# Side-chain swaps in a nanobody against a bacterial Hsp90 ATPase activator homologue

The target was a bacterial Activator of Hsp90 ATPase homologue 1/2-like C-terminal domain-containing protein.

Target sequence: MTEMVVSESLERSAKLKTRSHIHEELFDVTPEGMFGILVTPSAICKWWGATQAIVLPKKGGIWAAAWGDEDDPDYVSSATLLEFDPPRRLTMKYGEYHAKSGQLPFRFSEDAITIFSIMEAEKGCTLRVEQTGFPADAAADDFYDACKTGWKNTFIGIRNYFNENPPK

Starting nanobody, numbered sequentially along the chain: QVKLEESGGGLVQAGGSLRLSCAASGRINSFFVLGWFRQTPGKERELVAAISLLEGDTHYADSVKGRFTISRDNAKSTVYLQMNSLKPEDTAVYYCAALQISFLLAYWGPGTQVTVSS

Folding the sequences together gives this model.
Amino acid sequence: MTEMVVSESLERSAKLKTRSHIHEELFDVTPEGMFGILVTPSAICKWWGATQAIVLPKKGGIWAAAWGDEDDPDYVSSATLLEFDPPRRLTMKYGEYHAKSGQLPFRFSEDAITIFSIMEAEKGCTLRVEQTGFPADAAADDFYDACKTGWKNTFIGIRNYFNENPPK
Amino acid sequence: QVKLEESGGGLVQAGGSLRLSCAASGRINSFFVLGWFRQTPGKERELVAAISLLEGDTHYADSVKGRFTISRDNAKSTVYLQMNSLKPEDTAVYYCAALQISFLLAYWGPGTQVTVSS
Repeated sequence: MTEMVVSESLERSAKLKTRSHIHEELFDVTPEGMFGILVTPSAICKWWGATQAIVLPKKGGIWAAAWGDEDDPDYVSSATLLEFDPPRRLTMKYGEYHAKSGQLPFRFSEDAITIFSIMEAEKGCTLRVEQTGFPADAAADDFYDACKTGWKNTFIGIRNYFNENPPK
Repeated sequence: QVKLEESGGGLVQAGGSLRLSCAASGRINSFFVLGWFRQTPGKERELVAAISLLEGDTHYADSVKGRFTISRDNAKSTVYLQMNSLKPEDTAVYYCAALQISFLLAYWGPGTQVTVSS
């Protein structure tokens, strides 16, 4: 099939169906301690593996991080903080990013956001992440399922951070 | 800078086996998932198999379950895809990828051709 014929252009213009990836775990730390590591640049560099991070911690503020070489990063990403409600909620809308790497294998929605929710629990808090904008097409099912591992790994990074940096 | 390099592709008869290798160099931390995608002409890349560098969790596409095994060398950033019971429909260019989806990042290798003859 040749790309971009008129009838298929109309079909391609239809609103992209999306789904969310949700991951949730209990942590033995306070909600305030958990929220702190999401917005503290030095913590982000440890639990998320960034080499640099900058955060203006307020609604409408900037979240930015870079990975790779300190002076010549492989990947730079930024986000606007759409919601900033410590210690309970942080919502990030990704903006511009720059990468030396290639493209992801599937198209994501331009409205994709990442939502962190922190819910108080009897002995700590529950951290829930929702990442929106994943393609809902069946051809992306295996990729979507594999991406669950990415957030699982990130949460392990958060646990390792608290093990090495116990809350006072 | 992350670089990925595949090896092990080639021509094989149906029912045969191949082992693909992907050597990763540069700063890949344990938060990455390494995996294999494949692409036939005129189609999008599809995931074949993936493995977590942190805990070794694996994922396989339904079409390869029971026939392919992904593994890694803990001492090196090298990932393997053992492909058994190959079928003509497994013919594709196979790409190694390093993925960190929590911040929407992917690295790709240049690809290696696998051709399965009837």

All structures and effects on binding were computed predictions, not measurements.

(1) The first variant carried the nanobody swaps F31L, E55G and I101G. Phe31 had rested on target Gly157, Glu55 had formed a salt bridge with target Lys152, and Ile101 had sat among target Leu104, Phe108, Phe134, Phe143 and Cys147. Predicted affinity fell, leaving the starting design as the incumbent. No reliable pose emerged, but losing both hydrophobic packing and a charge pair was a plausible cause.

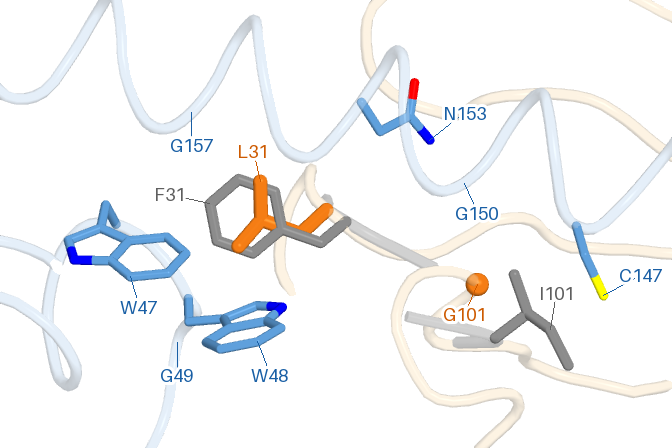
I101G and F31L near target Trp48, Cys147 and Gly157, with old side chains gray, new ones orange and target residues blue. Only one of the repeated predictions is pictured each time, with dashes for its possible hydrogen bonds; a bond that most other predictions lack is treated as absent in the text.

(2) S52H, E55W and A106W altered a serine hydrogen-bonded to target Asn153, the glutamate paired with target Lys152, and an alanine whose backbone bonded to target Ser101. The variant underperformed badly in silico. Its placement was uncertain, though three bulky rings may have crowded the interface while displacing polar contacts.

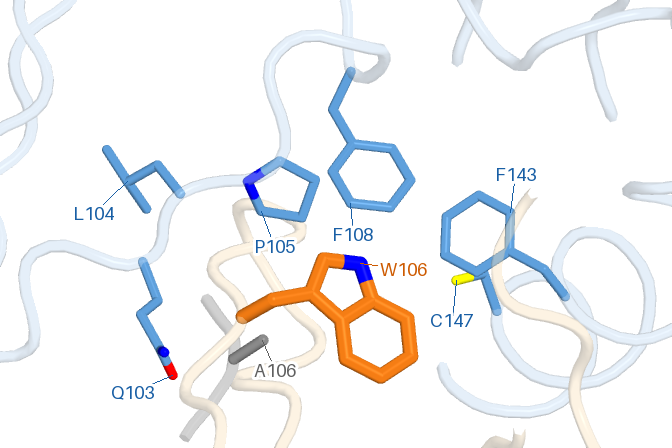
A106W beside target Gln103, Leu104 and Pro105.

(3) V33G and F103M replaced a valine lying against target Thr149 and a phenylalanine set among target Trp48, Trp67 and Tyr75. Predicted affinity fell. Without a dependable pose, the loss could not be assigned to either swap, although glycine may have loosened CDR1.

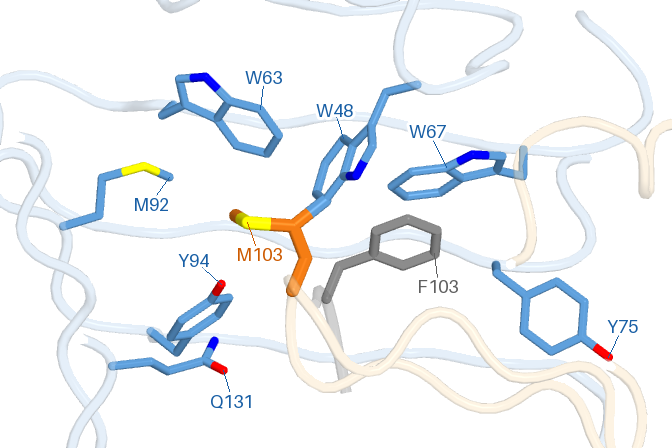
F103M with target Trp48, Trp67 and Tyr75.

(4) F32L, L99G and F103L changed the same Phe103 along with two residues that only grazed the target, Phe32 at Asn153 and Leu99 at Phe143. This combination underperformed the incumbent in silico and gave no trustworthy contacts. Phe32 and Leu99 may have supported the nanobody's own loops.

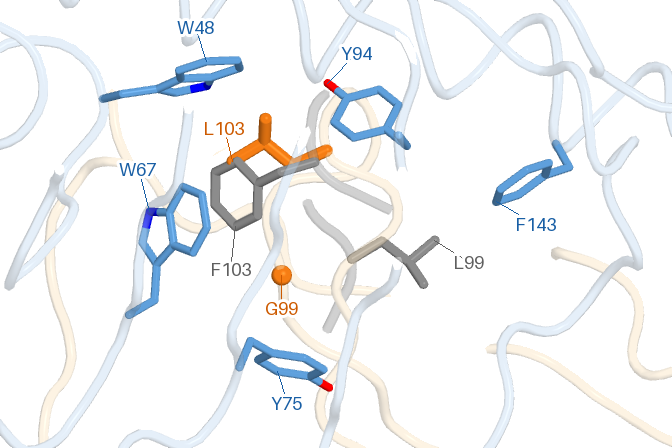
F103L and L99G with target Trp48, Tyr75 and Phe143.

(5) N29Q, D57Q and H59Y came next. Asn29 had brushed target Gly49, Asp57 had formed a salt bridge with target Lys152, and His59 had hydrogen-bonded to target Asp142 while packing against Asp145 and Ala146. Predicted affinity fell. The complex was poorly defined, but neutralising Asp57 or enlarging His59 could have spoiled the polar match to this helix.

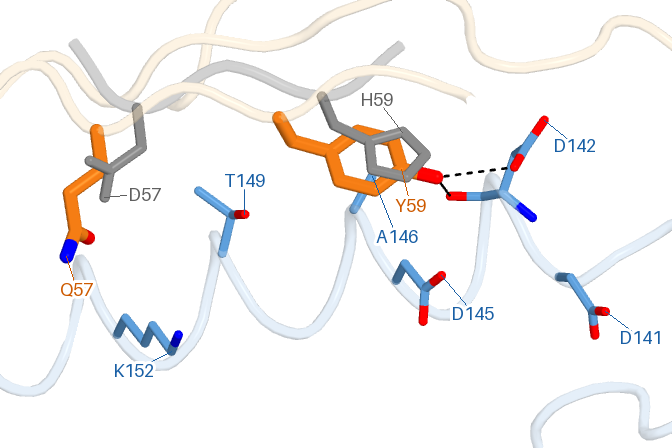
H59Y and D57Q near target Asp142, Asp145 and Lys152.

(6) The sixth variant combined F32Y, L54I and I101L. Phe32 had skimmed target Asn153, Leu54 had lain against target Asn153 and Ile156, and Ile101 had occupied the hydrophobic pocket. Predicted affinity held roughly level, and the incumbent stayed. Tyr32 made no lasting contact, Ile54 kept Asn153, and Leu101 lay along target Phe143, Ala146, Cys147 and Gly150, apparently trading one patch of packing for another.

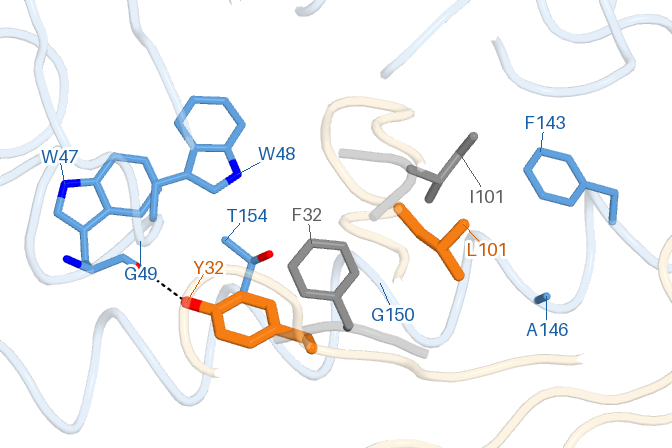
I101L and F32Y with target Trp48, Phe143 and Ala146.

(7) L54Q, I101M and L104I changed the leucine on target Ile156, the pocket isoleucine, and nanobody Leu104, which had touched the target's own Leu104 and Phe108. The variant underperformed in silico, with no credible pose. Added polarity at 54 or altered shapes in CDR3 might have disturbed nonpolar packing.

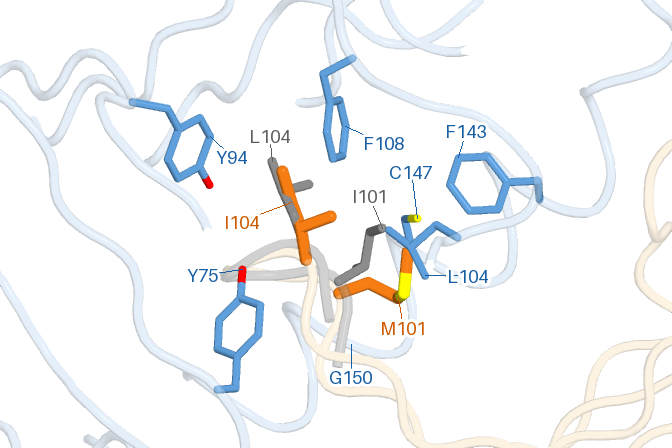
I101M and L104I among target Leu104, Phe108 and Cys147.

(8) S52M, S102F and L104D were made together. Ser52 had bonded to target Asn153, Ser102 had hydrogen-bonded to target Trp48 and Thr154 while nestling against Trp151, and nanobody Leu104 had met target Phe108. Predicted affinity fell. No firm pose was obtained, but the likely costs were two lost hydroxyls and a charge facing a nonpolar surface.

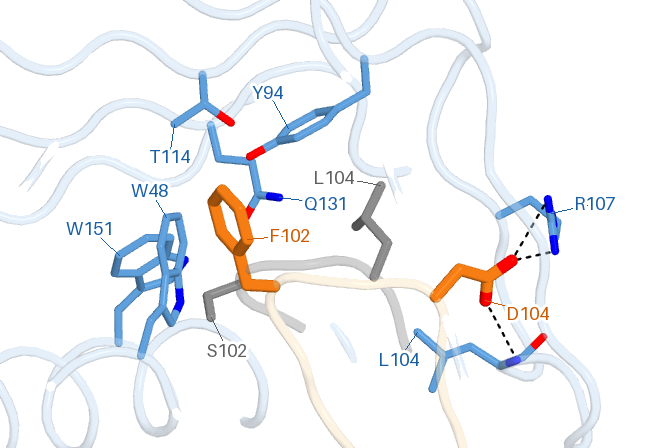
S102F and L104D with target Trp48, Leu104 and Trp151.

(9) Q100H and F103A replaced a glutamine in marginal contact with target Trp48, Gly150 and Thr154, and the phenylalanine in the target's aromatic cluster. Predicted affinity rose sharply, and this variant became the incumbent. His100 hydrogen-bonded to the backbone of target Trp48, and both new residues packed against target Trp48 and Trp67. Shrinking residue 103 may have let CDR3 settle more comfortably, though the two contributions could not be separated.

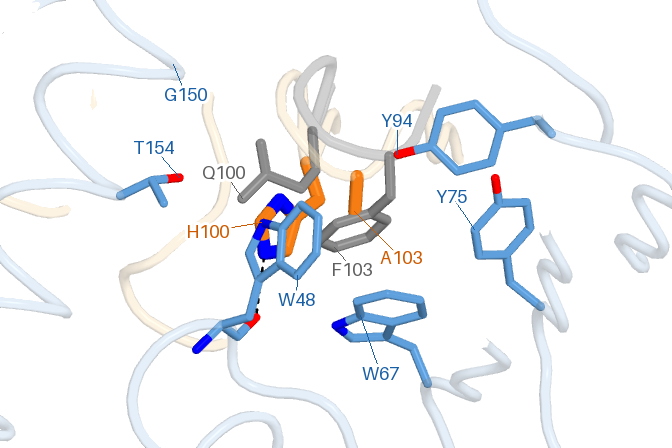
F103A and Q100H beside target Trp48, Trp67 and Tyr75.

(10) H59N and S102F exchanged the histidine bonded to the backbone of target Asp142 and the serine bonded to target Trp48 and Thr154. Predicted affinity fell steeply, and the nanobody could not be placed reliably. Both variants containing S102F had now lost, suggesting too little room for a ring there, although neither tested it alone.

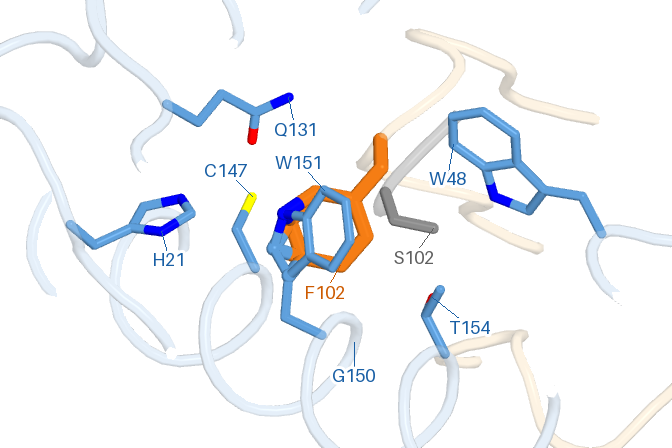
S102F among target Trp48, Trp151 and Thr154.

(11) L54I, I101L and L104Y followed. Leu54 had touched target Asn153 and Ile156, Ile101 target Cys147 and Gly150, and nanobody Leu104 target Tyr94, Leu104 and Phe108. The variant outperformed the incumbent in silico, and all three swaps were kept. Ile54 retained its partners, Leu101 added target Phe143 and Ala146, and Tyr104 hydrogen-bonded to target His21 while reaching Gln131 and Phe134. Because the first two swaps had appeared in the neutral sixth variant, tyrosine seemed the likeliest contributor, but the backgrounds differed.

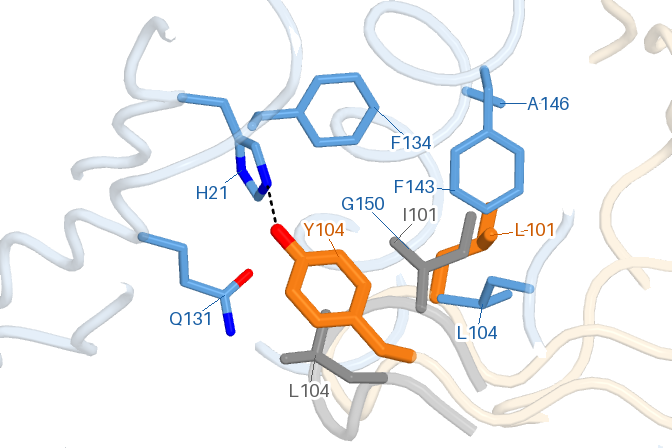
L104Y and I101L with target His21, Phe134 and Phe143.

(12) F31G and L101I removed a ring spread over target Trp47, Trp48, Gly49, Thr154 and Gly157, and changed the leucine lying along the target helix around Cys147. Predicted affinity fell. Gly31 scarcely reached the target, whereas Ile101 remained well packed, so the missing ring was the more probable cause. Nanobody Tyr104 also lost its bond to target His21.

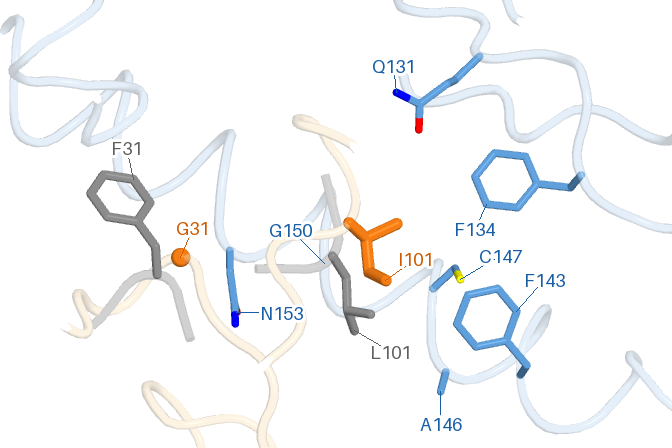
L101I and F31G with target Phe134, Cys147 and Asn153.

(13) S30T and I54L altered a serine at the edge of target Asn153 and the isoleucine on target Asn153 and Ile156. The variant matched the incumbent in silico and was not adopted. Both new residues kept the old contacts, consistent with tolerance of conservative changes here.

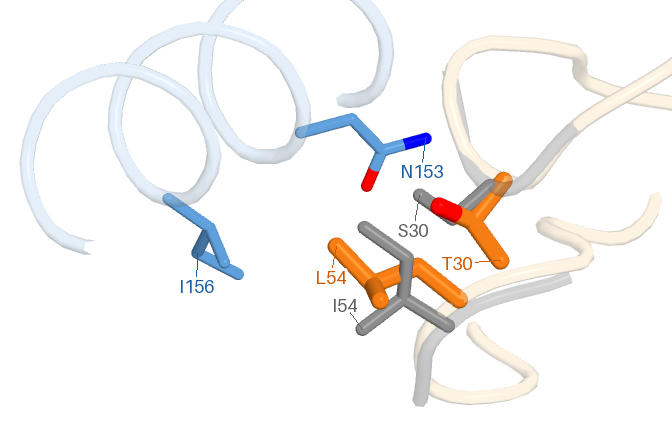
I54L and S30T near target Asn153 and Ile156.

(14) L101P, A106N and Y107F all lay in CDR3. Leu101 had lined the target helix, Ala106 had lightly met target Ser101, Gly102 and Leu104, and Tyr107 had hydrogen-bonded to target Asp74. Predicted affinity was essentially unchanged, so the incumbent remained. Pro101 kept target Cys147 and Gly150, and Phe107 still packed against Asp74. New backbone bonds, from Pro101 to target Gln131 and from Asn106 to target Tyr75, may have offset the lost hydroxyl.

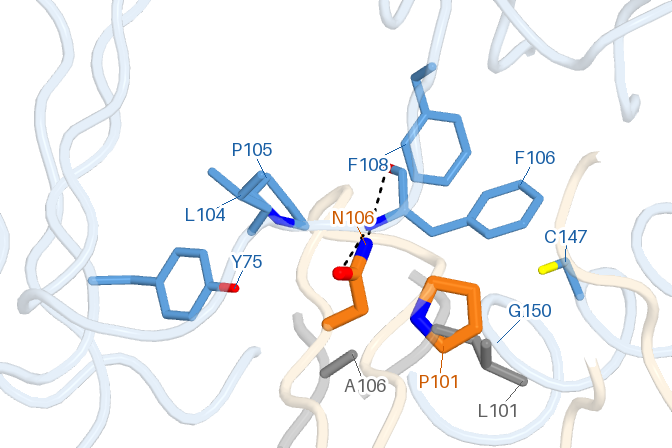
L101P and A106N with target Tyr75, Pro105 and Cys147.

(15) I54L, A103V and Y104G changed the isoleucine on target Ile156, the alanine on target Trp67, and the tyrosine spanning target His21, Phe108 and Phe134. The variant performed on a par with the incumbent in silico and was set aside. Leu54 kept the same partners and Gly104 made little contact, while Val103 engaged target Trp48, Trp67 and Tyr75, perhaps compensating for the ring.

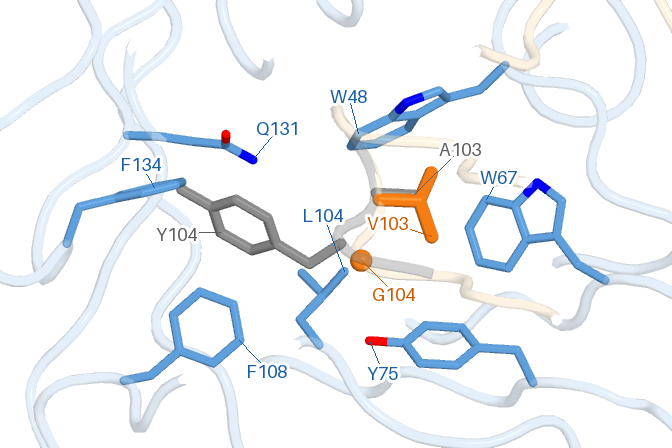
Y104G and A103V among target Trp67, Tyr75 and Phe108.

(16) R27S, H100Q and L101I replaced an arginine bonded to the backbone of target Gly68, a histidine bonded to that of target Trp48, and the leucine along the target helix. Predicted affinity rose, and the swaps were retained. Ser27 had no persistent contact, and Gln100 preserved the Trp48 bond. Ile101 reached target Leu104, Phe108 and Phe134 and made a backbone bond to Gln131. Fuller use of this pocket may have helped in this background, although L101I had also featured in the losing twelfth variant.

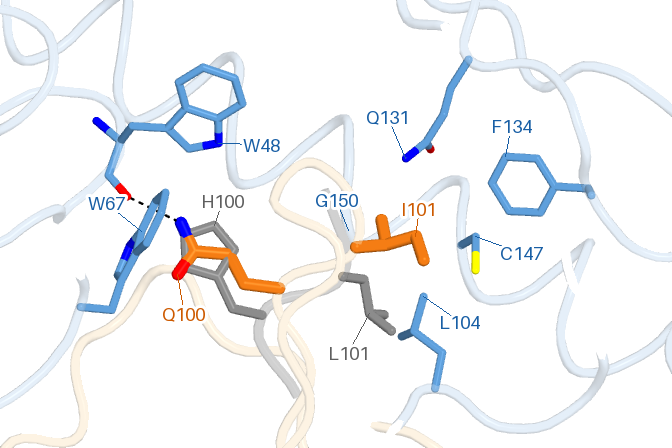
L101I and H100Q with target Trp48, Gln131 and Phe134.

The sixteenth variant was the best overall and far outperformed the starting design in silico, with a confidently modelled interface. Positions 100 and 101 had reverted, leaving R27S, L54I, F103A and L104Y as the net changes.

Final nanobody: QVKLEESGGGLVQAGGSLRLSCAASGSINSFFVLGWFRQTPGKERELVAAISLIEGDTHYADSVKGRFTISRDNAKSTVYLQMNSLKPEDTAVYYCAALQISAYLAYWGPGTQVTVSS

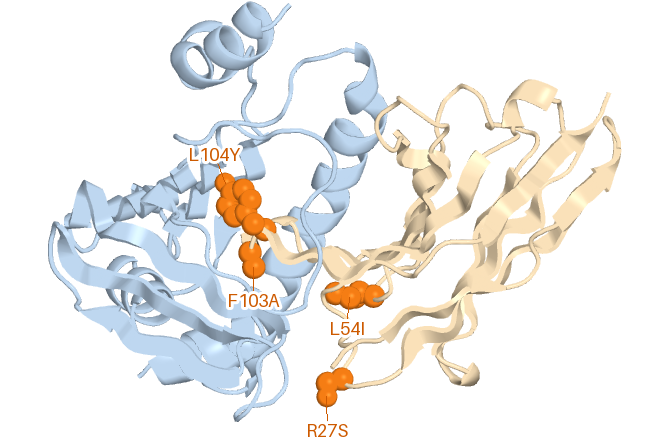
The final complex, with the target pale blue, the nanobody pale orange and side chains differing from the start as orange spheres.

Overall, the predictions favored a binder whose CDR3 fitted between the target's aromatic residues and the helix carrying Cys147. Nanobody position 101 suited a nonpolar residue, with isoleucine in the best design and leucine or proline tolerated. Position 102 suited a small serine bonding to target Trp48 and Thr154, and position 103 a compact alanine or valine. Tyrosine at 104 packed broadly, but it was dispensable alongside Val103, and its bond to target His21 was absent from the best design.

Outside CDR3, the favored designs kept an aromatic Phe31, leucine or isoleucine at 54, Ser52 against target Asn153, acidic Glu55 and Asp57 around target Lys152, and His59 beside target Asp142. Framework Phe37 and Trp108, never varied, packed against target Pro105. The predictions disfavored variants that shrank Phe31, replaced those polar CDR2 residues, or placed glycine or methionine at 101, phenylalanine at 102, methionine or leucine at 103, or aspartate at 104. Each of these cautions rested on swaps made in combination.